# Side-chain choices for a nanobody against a bacterial DUF1801 protein

How can a binder cover exposed hydrophobic side chains while satisfying the charges beside them? This site on a bacterial DUF1801 domain-containing protein poses that problem. Its helices and loops present aromatic rings, methionines, a valine and a proline, along with lysines and acidic residues that are costly to strip of water.

None of the binders described here has been made or tested, so all structures and binding effects are predictions.

Target sequence: MDNPEEIFHHLREILFPYKNGMVVATDNTENFYLNTHHVMKNKKPMYFGSVKINKRYVSFHLMPVYVFPELLEGISPELKKRMQGKSCFNFKATDEKLFQELKALTHAGYEKYQEADYL

Starting nanobody (VHH): EVQLVESGGGLVQPGGSLRLSCAASGFTIDDYFMSWVRQAPGKGLEWIGRIIEFDIPVYNPSLKSLVTISRDNSKNTLYLQMNSLRAEDTATYYCARAEYGSTIFDYWGQGTTVTVSS

Here is the predicted structure of the unmutated complex.
């Protein structure tokens, strides 16, 4: 894995603009985690996304693509190859093209949450 | 064996309300995306919405004001509440199962027919 702090910084910058309208559950040098203000029936806040340094990669989680899987229909094959599970994207190196694509996907996810009143 | 059995269809007057049920067996509905889909006579399939973990509903925006999707995990049953029914809501209503995070249905019920007419 290339410089994990640099990867984390770039990915955190994708989520950071949304923090003012959300709840920051974790914010440290290895983990940035956002929930919305929406409270689910199980009394837990609804997850929006996070970025976390792991042993082998840096993970970017985006819950809107799980709730609205239709958002994934237009992503590039290259970004899709980074997925693990239904809502997590793993990176071992910086990739400005994929990060720009992920930024656009994050915005689309935010808009879907706003439309559905999950913020 | 996976089975989905819809019930509660019938004849209802315009402006009326109806609740459909989908009894599931062979799996736990809480482990899947569960959807309602309808097909009007001579028309294609129209997705109504789904319910996912923690009872989070996701609706077709064109139908959001007319429908409520819920479930009762203790009865392993999915529900569709429909209000202010119109003649164009006449259709066969199906429940369908998808893997979590997927839009591809692997099992369907046989459907229940709703007719909205005076």
């Amino acid at each position: 894995m290339d410089n994990p702090e640099e990867i984390f910084h770039h990915l955190r910058e994708i989520l950071f603009p949304y923090k003012n309208g959300m709840v920051v559950a974790t914010d440290n040098t290895e983990n940035f985690y956002l929930n919305t203000h929406h409270v689910m029936k199980n009394k837990k806040p609804m997850y929006f996304g996070s970025v976390k340094i792991n042993k082998r990669y840096v993970s970017f989680h985006l819950m809107p693509v799980y709730v609205f899987p239709e958002l994934l229909e237009g992503i590039s094959p290259e970004l899709k190859k980074r997925m693990q599970g239904k809502s997590c994207f793993n990176f071992k190196a910086t990739d400005e093209k994929l990060f720009q694509e992920l930024k656009a996907l994050t915005h689309a996810g935010y808009e879907k949450y706003q439309e559905a009143d999950y913020l | 064996e996976v089975q989905l059995v819809e019930s509660g269809g019938g004849l209802v007057q315009p402006g009326g309300s109806l609740r459909l049920s989908c009894a599931a067996s062979g799996f736990t509905i809480d482990d899947y995306f569960m959807s309602w889909v309808r097909q009007a006579p001579g028309k294609g399939l129209e997705w109504i919405g789904r319910i996912i973990e923690f009872d989070i509903p996701v609706y077709n925006p064109s139908l959001k004001s007319l429908v409520t999707i819920s479930r009762d995990n203790s009865k392993n049953t999915l529900y569709l509440q429909m209000n202010s029914l119109r003649a164009e809501d006449t259709a066969t209503y199906y429940c369908a199962r998808a893997e979590y995070g997927s839009t591809i249905f692997d099992y369907w019920g046989q459907g229940t027919t709703v007719t909205v007419s005076s």

Numbering runs sequentially along each chain and follows no antibody scheme. Target residues are always labelled as such, and all others belong to the nanobody.

In the starting model, all three binding loops (CDR1, CDR2 and CDR3) meet the target's stretch from Tyr66 to Glu70. CDR2 also reaches target loop residues Met40, Lys41, Met46 and Tyr118. Each mutant is compared with its parent, the best design so far.

## 1. Glu53 to Met and Val58 to Trp

Glu53 to Met and Val58 to Trp are evaluated together for their effect on binding, and the prediction is strongly unfavorable. In the parent's CDR2, Glu53 lies against target Tyr66 and hydrogen-bonds to it, while Val58 touches target Phe68. The mutant has no reliable modelled pose. Losing the carboxylate could break the bond, and tryptophan could crowd its neighbors, but the two effects cannot be separated here.

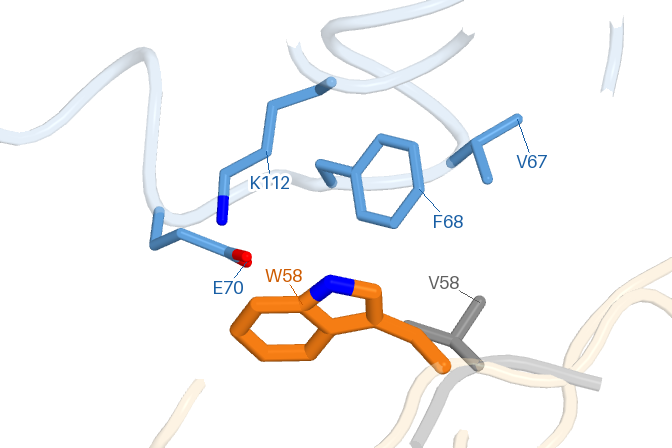
Val58 to Trp beside target Val67, Phe68 and Glu70, with the old side chain gray, the new one orange and target residues blue. These views use one predicted model apiece and draw its polar contacts as dashes; only those that persist from model to model count as bonds in the text.

## 2. Phe33 to Ile and Phe54 to Gly

Combining Phe33 to Ile with Phe54 to Gly greatly weakens predicted binding. Phe33 in CDR1 rests on target Tyr66 and Pro69, and Phe54 in CDR2 on target Met40. The mutant cannot be placed with confidence. Removing both rings probably sacrifices buried hydrophobic surface, and glycine may also loosen CDR2.

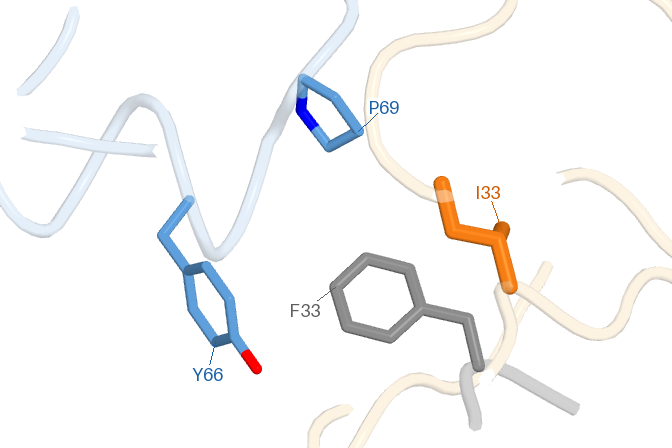
Phe33 to Ile, with target Tyr66 and Pro69.

## 3. Phe33 to Tyr and Thr103 to Tyr

In the presence of Phe33 to Tyr and Thr103 to Tyr, modelled binding appears sharply diminished. Both parent residues touch target Pro69, and Thr103 in CDR3 also meets target Glu70. The new contacts are uncertain, but there may be too little room around that proline for an added hydroxyl, an added ring or both.

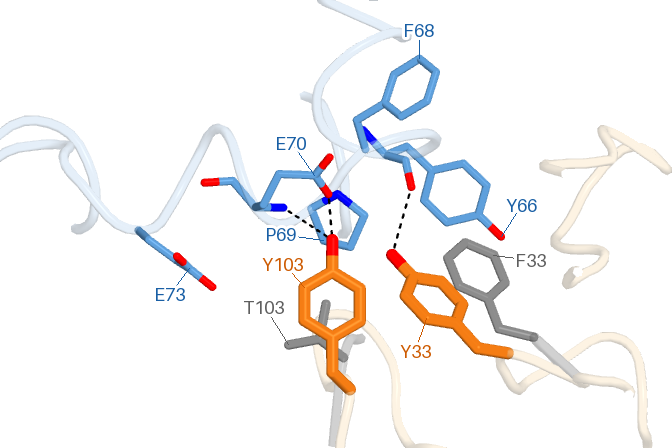
Thr103 to Tyr and Phe33 to Tyr, near target Tyr66, Pro69 and Glu70.

## 4. Tyr100 to Leu and Gly101 to Asp

With Tyr100 to Leu and Gly101 to Asp, predicted binding is impaired. In the parent's CDR3, Tyr100 leans on target Tyr66, while Gly101 only grazes target Tyr66, Pro69 and Lys86. No dependable pose emerges for the mutant. Leucine may fit less well, or aspartate may place bulk and charge where glycine has neither.

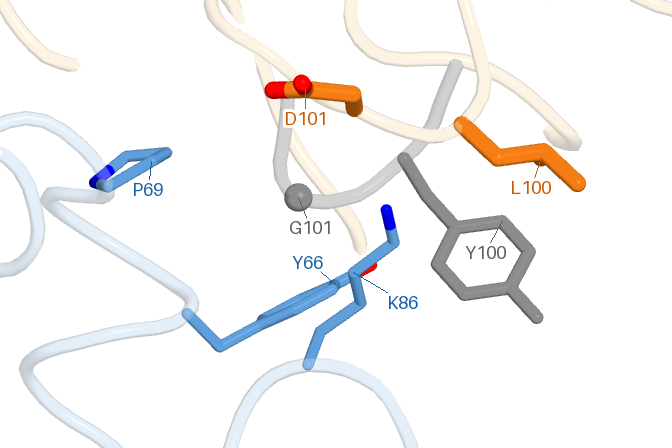
Tyr100 to Leu and Gly101 to Asp, overlaid on the parent's pose by target Tyr66, Pro69 and Lys86.

## 5. Asp55 to Arg

The Asp55 to Arg mutant is built from the parent and is predicted to be much the weaker binder. Asp55 in CDR2 sits against target Lys41, pairing opposite charges. Arginine would bring two positive charges together on longer side chains, a plausible reason why the model finds no convincing arrangement.

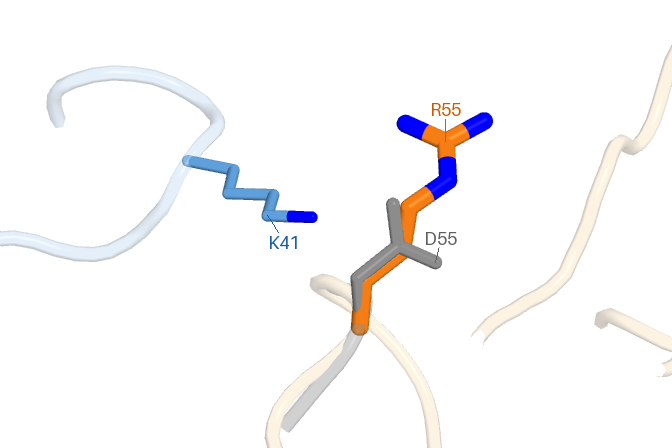
Asp55 to Arg, overlaid on the parent's pose beside target Lys41.

## 6. Phe33 to Leu and Tyr100 to Glu

According to the prediction, the mutant carrying Phe33 to Leu and Tyr100 to Glu binds far worse than the parent. Both original rings contact target Tyr66, and where their replacements sit is unresolved. Leucine remains hydrophobic but lacks a flat face, while glutamate adds a charge that resists burial. Either could be responsible.

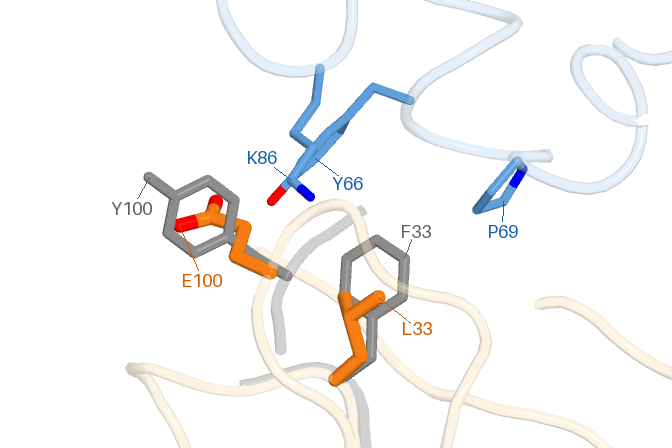
Tyr100 to Glu and Phe33 to Leu, overlaid on the parent's pose near target Tyr66, Pro69 and Lys86.

## 7. Asp30 to Glu and Glu53 to Asp

Asp30 to Glu and Glu53 to Asp are assessed together, and the computed effect on binding is favorable. Position 30 in CDR1 makes no consistent target contact with either residue. Asp53 keeps the packing and hydrogen bond that Glu53 makes with target Tyr66. A shorter acid may give up less freedom in forming that bond, although neither change is examined alone. Both are carried into the new parent.

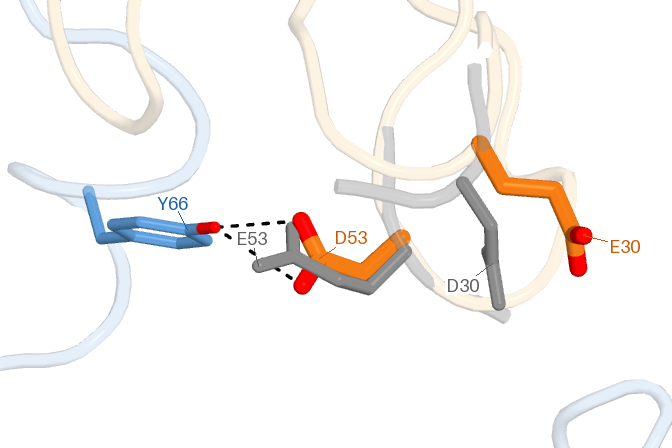
Glu53 to Asp and Asp30 to Glu, with target Tyr66.

## 8. Phe33 to Ser and Arg50 to Tyr

Together, Phe33 to Ser and Arg50 to Tyr severely weaken predicted binding. Arg50 in CDR2 hydrogen-bonds to the backbone of target Val67 and forms a salt bridge with target Glu70. Tyrosine cannot supply that charge, and serine offers little of Phe33's hydrophobic surface. Either loss might explain why the mutant lacks a well-defined pose.

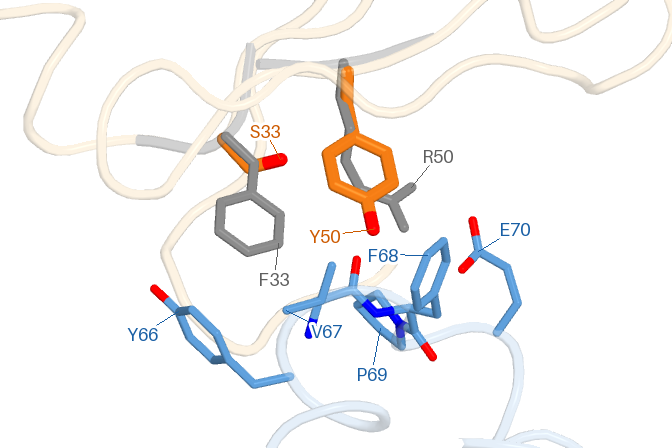
Arg50 to Tyr and Phe33 to Ser, overlaid on the parent's pose along target Tyr66 through Glu70.

## 9. Thr103 to Asn

With Thr103 to Asn present, binding appears diminished in the model. Like threonine, Asn103 contacts target Pro69 and Glu70, and it adds a hydrogen bond to target Glu73. The contacts therefore do not explain the decline. An exposed hydrogen bond competes with water and often earns little, so threonine's branched shape may be worth more.

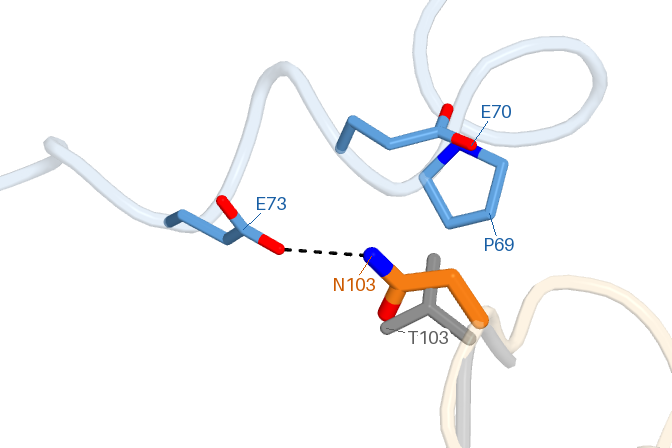
Thr103 to Asn, with target Pro69, Glu70 and Glu73.

## 10. Ser102 to Asn

Under Ser102 to Asn, computed binding is impaired. This CDR3 position only brushes target Pro69 before and after the change, so the contacts offer no clear cause. The larger side chain may shift the loop's preferred shape.

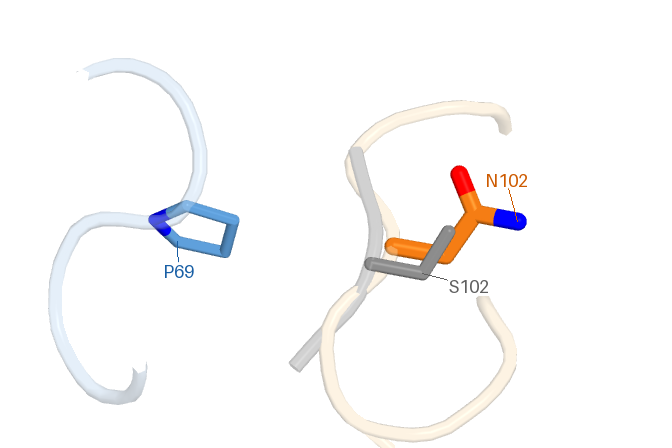
Ser102 to Asn beside target Pro69.

## 11. Val58 to Met

Derived from the parent, the Val58 to Met mutant is expected to be by far the weaker binder. Valine sits against target Phe68, whereas the methionine mutant cannot be positioned reliably. Both residues are hydrophobic, which points to shape: this spot seems to suit a compact side chain. That reading also fits the tryptophan in mutant 1.

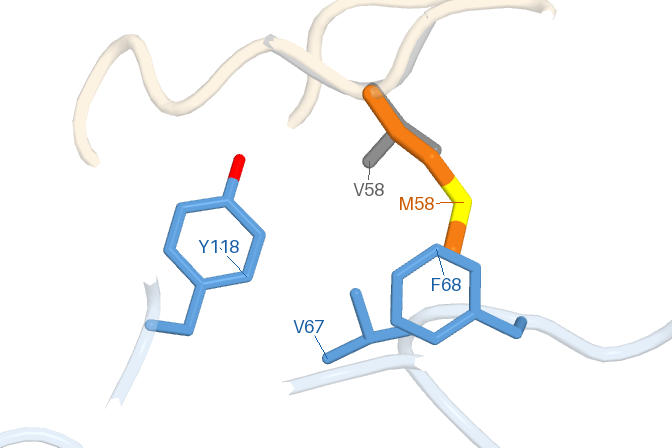
Val58 to Met, overlaid on the parent's pose near target Val67, Phe68 and Tyr118.

## 12. Asp53 to Ile and Thr103 to Ala

The prediction for Asp53 to Ile with Thr103 to Ala is far worse binding than the parent's. Isoleucine cannot reproduce Asp53's hydrogen bond to target Tyr66, and alanine offers less surface to target Pro69 and Glu70. The resulting pose is uncertain. As in mutant 1, a nonpolar residue at 53 accompanies a large loss, but a second change clouds the cause.

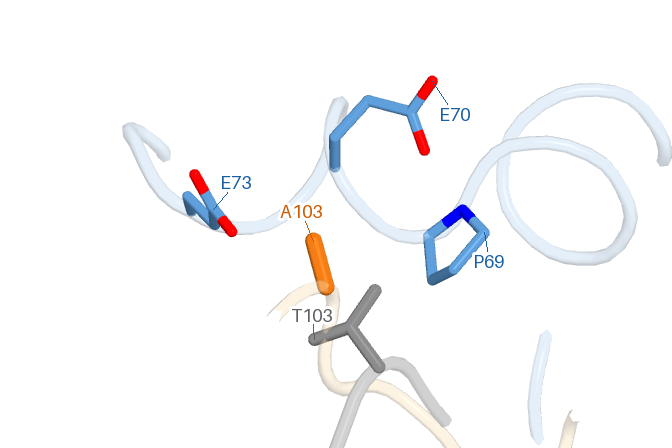
Thr103 to Ala, with target Pro69, Glu70 and Glu73.

## 13. Asp55 to Trp

Asp55 to Trp is evaluated for its effect on binding, and the prediction is highly unfavorable. In this parent, Asp55 packs against target Lys41 and forms a salt bridge with it. Trp55 rests on target Asn42 instead.

The effects spread. Phe33 and Asp53 lose their packing with target Tyr66, as does Thr103 with target Pro69. Meanwhile, Ile52 gains contact with target Tyr66, Ile56 meets target Val67, and Tyr100 hydrogen-bonds to the backbone of target Tyr66. These gains apparently fail to compensate. Alongside the arginine result, this suggests that position 55 needs its small acid.

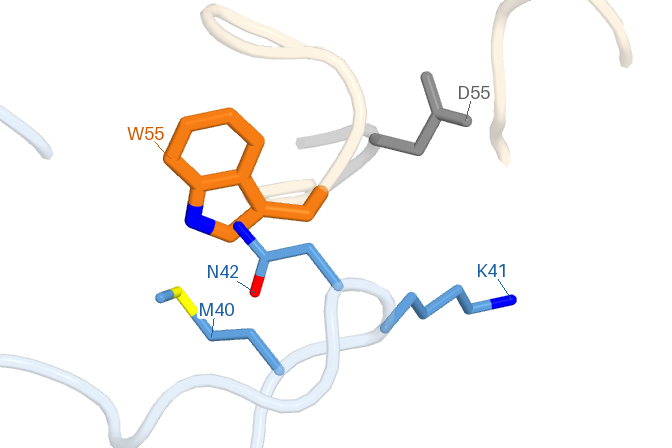
Asp55 to Trp, with target Met40, Lys41 and Asn42.

## 14. Pro57 to Met

Pro57 to Met strengthens predicted binding. This CDR2 position hydrogen-bonds to target Tyr118 through the backbone with either residue, so no new contact there accounts for the gain. Releasing proline's ring constraint may let the loop settle more comfortably. The mutant becomes the parent.

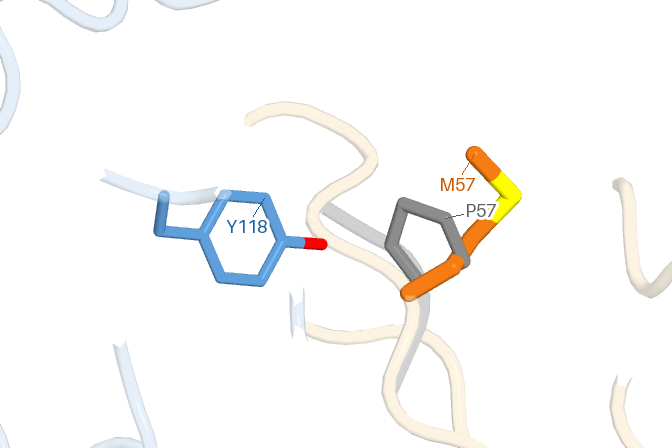
Pro57 to Met beside target Tyr118.

## 15. Tyr100 to Lys

In the presence of Tyr100 to Lys, modelled binding appears enhanced. Lysine lies against target Tyr66 as tyrosine does, so an aromatic ring seems unnecessary here. Its methylene chain can plausibly supply the packing while its charged tip stays solvated, though the unchanged contact leaves the gain unexplained. Lys100 is carried forward.

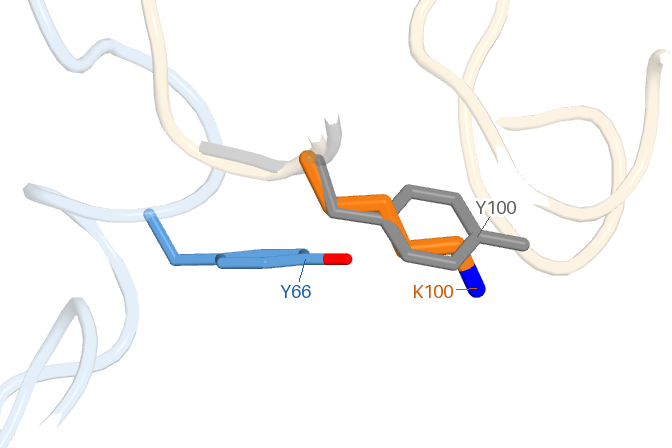
Tyr100 to Lys beside target Tyr66.

## 16. Arg50 to Val

With Arg50 to Val, predicted binding is severely impaired. Valine's side chain can provide neither arginine's hydrogen bond to the target Val67 backbone nor its salt bridge with target Glu70, and no trustworthy pose is found. Unlike mutant 8, this one isolates position 50, supporting arginine's role as an anchor.

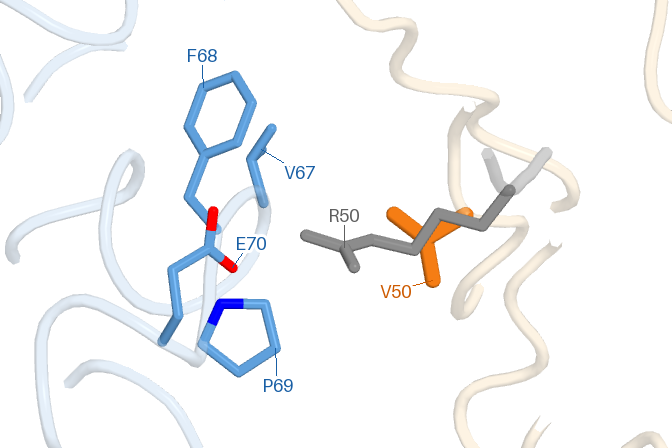
Arg50 to Val, with target Val67, Phe68, Pro69 and Glu70.

## The best design and what the target wants

Mutant 15 ranks highest, combining Asp30 to Glu, Glu53 to Asp, Pro57 to Met and Tyr100 to Lys.

Final sequence: EVQLVESGGGLVQPGGSLRLSCAASGFTIEDYFMSWVRQAPGKGLEWIGRIIDFDIMVYNPSLKSLVTISRDNSKNTLYLQMNSLRAEDTATYYCARAEKGSTIFDYWGQGTTVTVSS

It is predicted to bind far better than the starting nanobody. Its confidently modelled interface also includes a salt bridge from framework Lys64 to target Asp117.

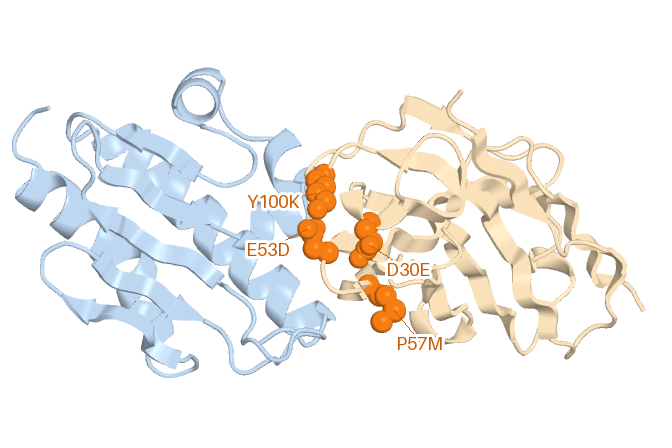
The whole final complex, with the target pale blue, the nanobody pale orange and side chains that differ from the start as orange spheres.

The predictions favor matched charges in CDR2: arginine at 50 for target Glu70 and the target Val67 backbone, and aspartate at 55 for target Lys41. They also favor compact, branched side chains, with valine at 58 against target Phe68 and threonine at 103 against target Pro69 and Glu70. Single changes support each of these preferences, as well as methionine over proline at 57, lysine over tyrosine at 100 and serine over asparagine at 102.

The evidence is less direct for phenylalanine at 33 and 54, and for a short hydrogen-bonding acid at 53, because these positions change only in double mutants. Ile52 and Ile56 add hydrophobic contact but are never varied.

The predictions argue against removing either charged anchor, enlarging position 58 or stripping the rings that cover target Pro69 and Met40. They also caution against judging a change by an added hydrogen bond alone, since the favored mutants all keep their existing contacts at the changed positions.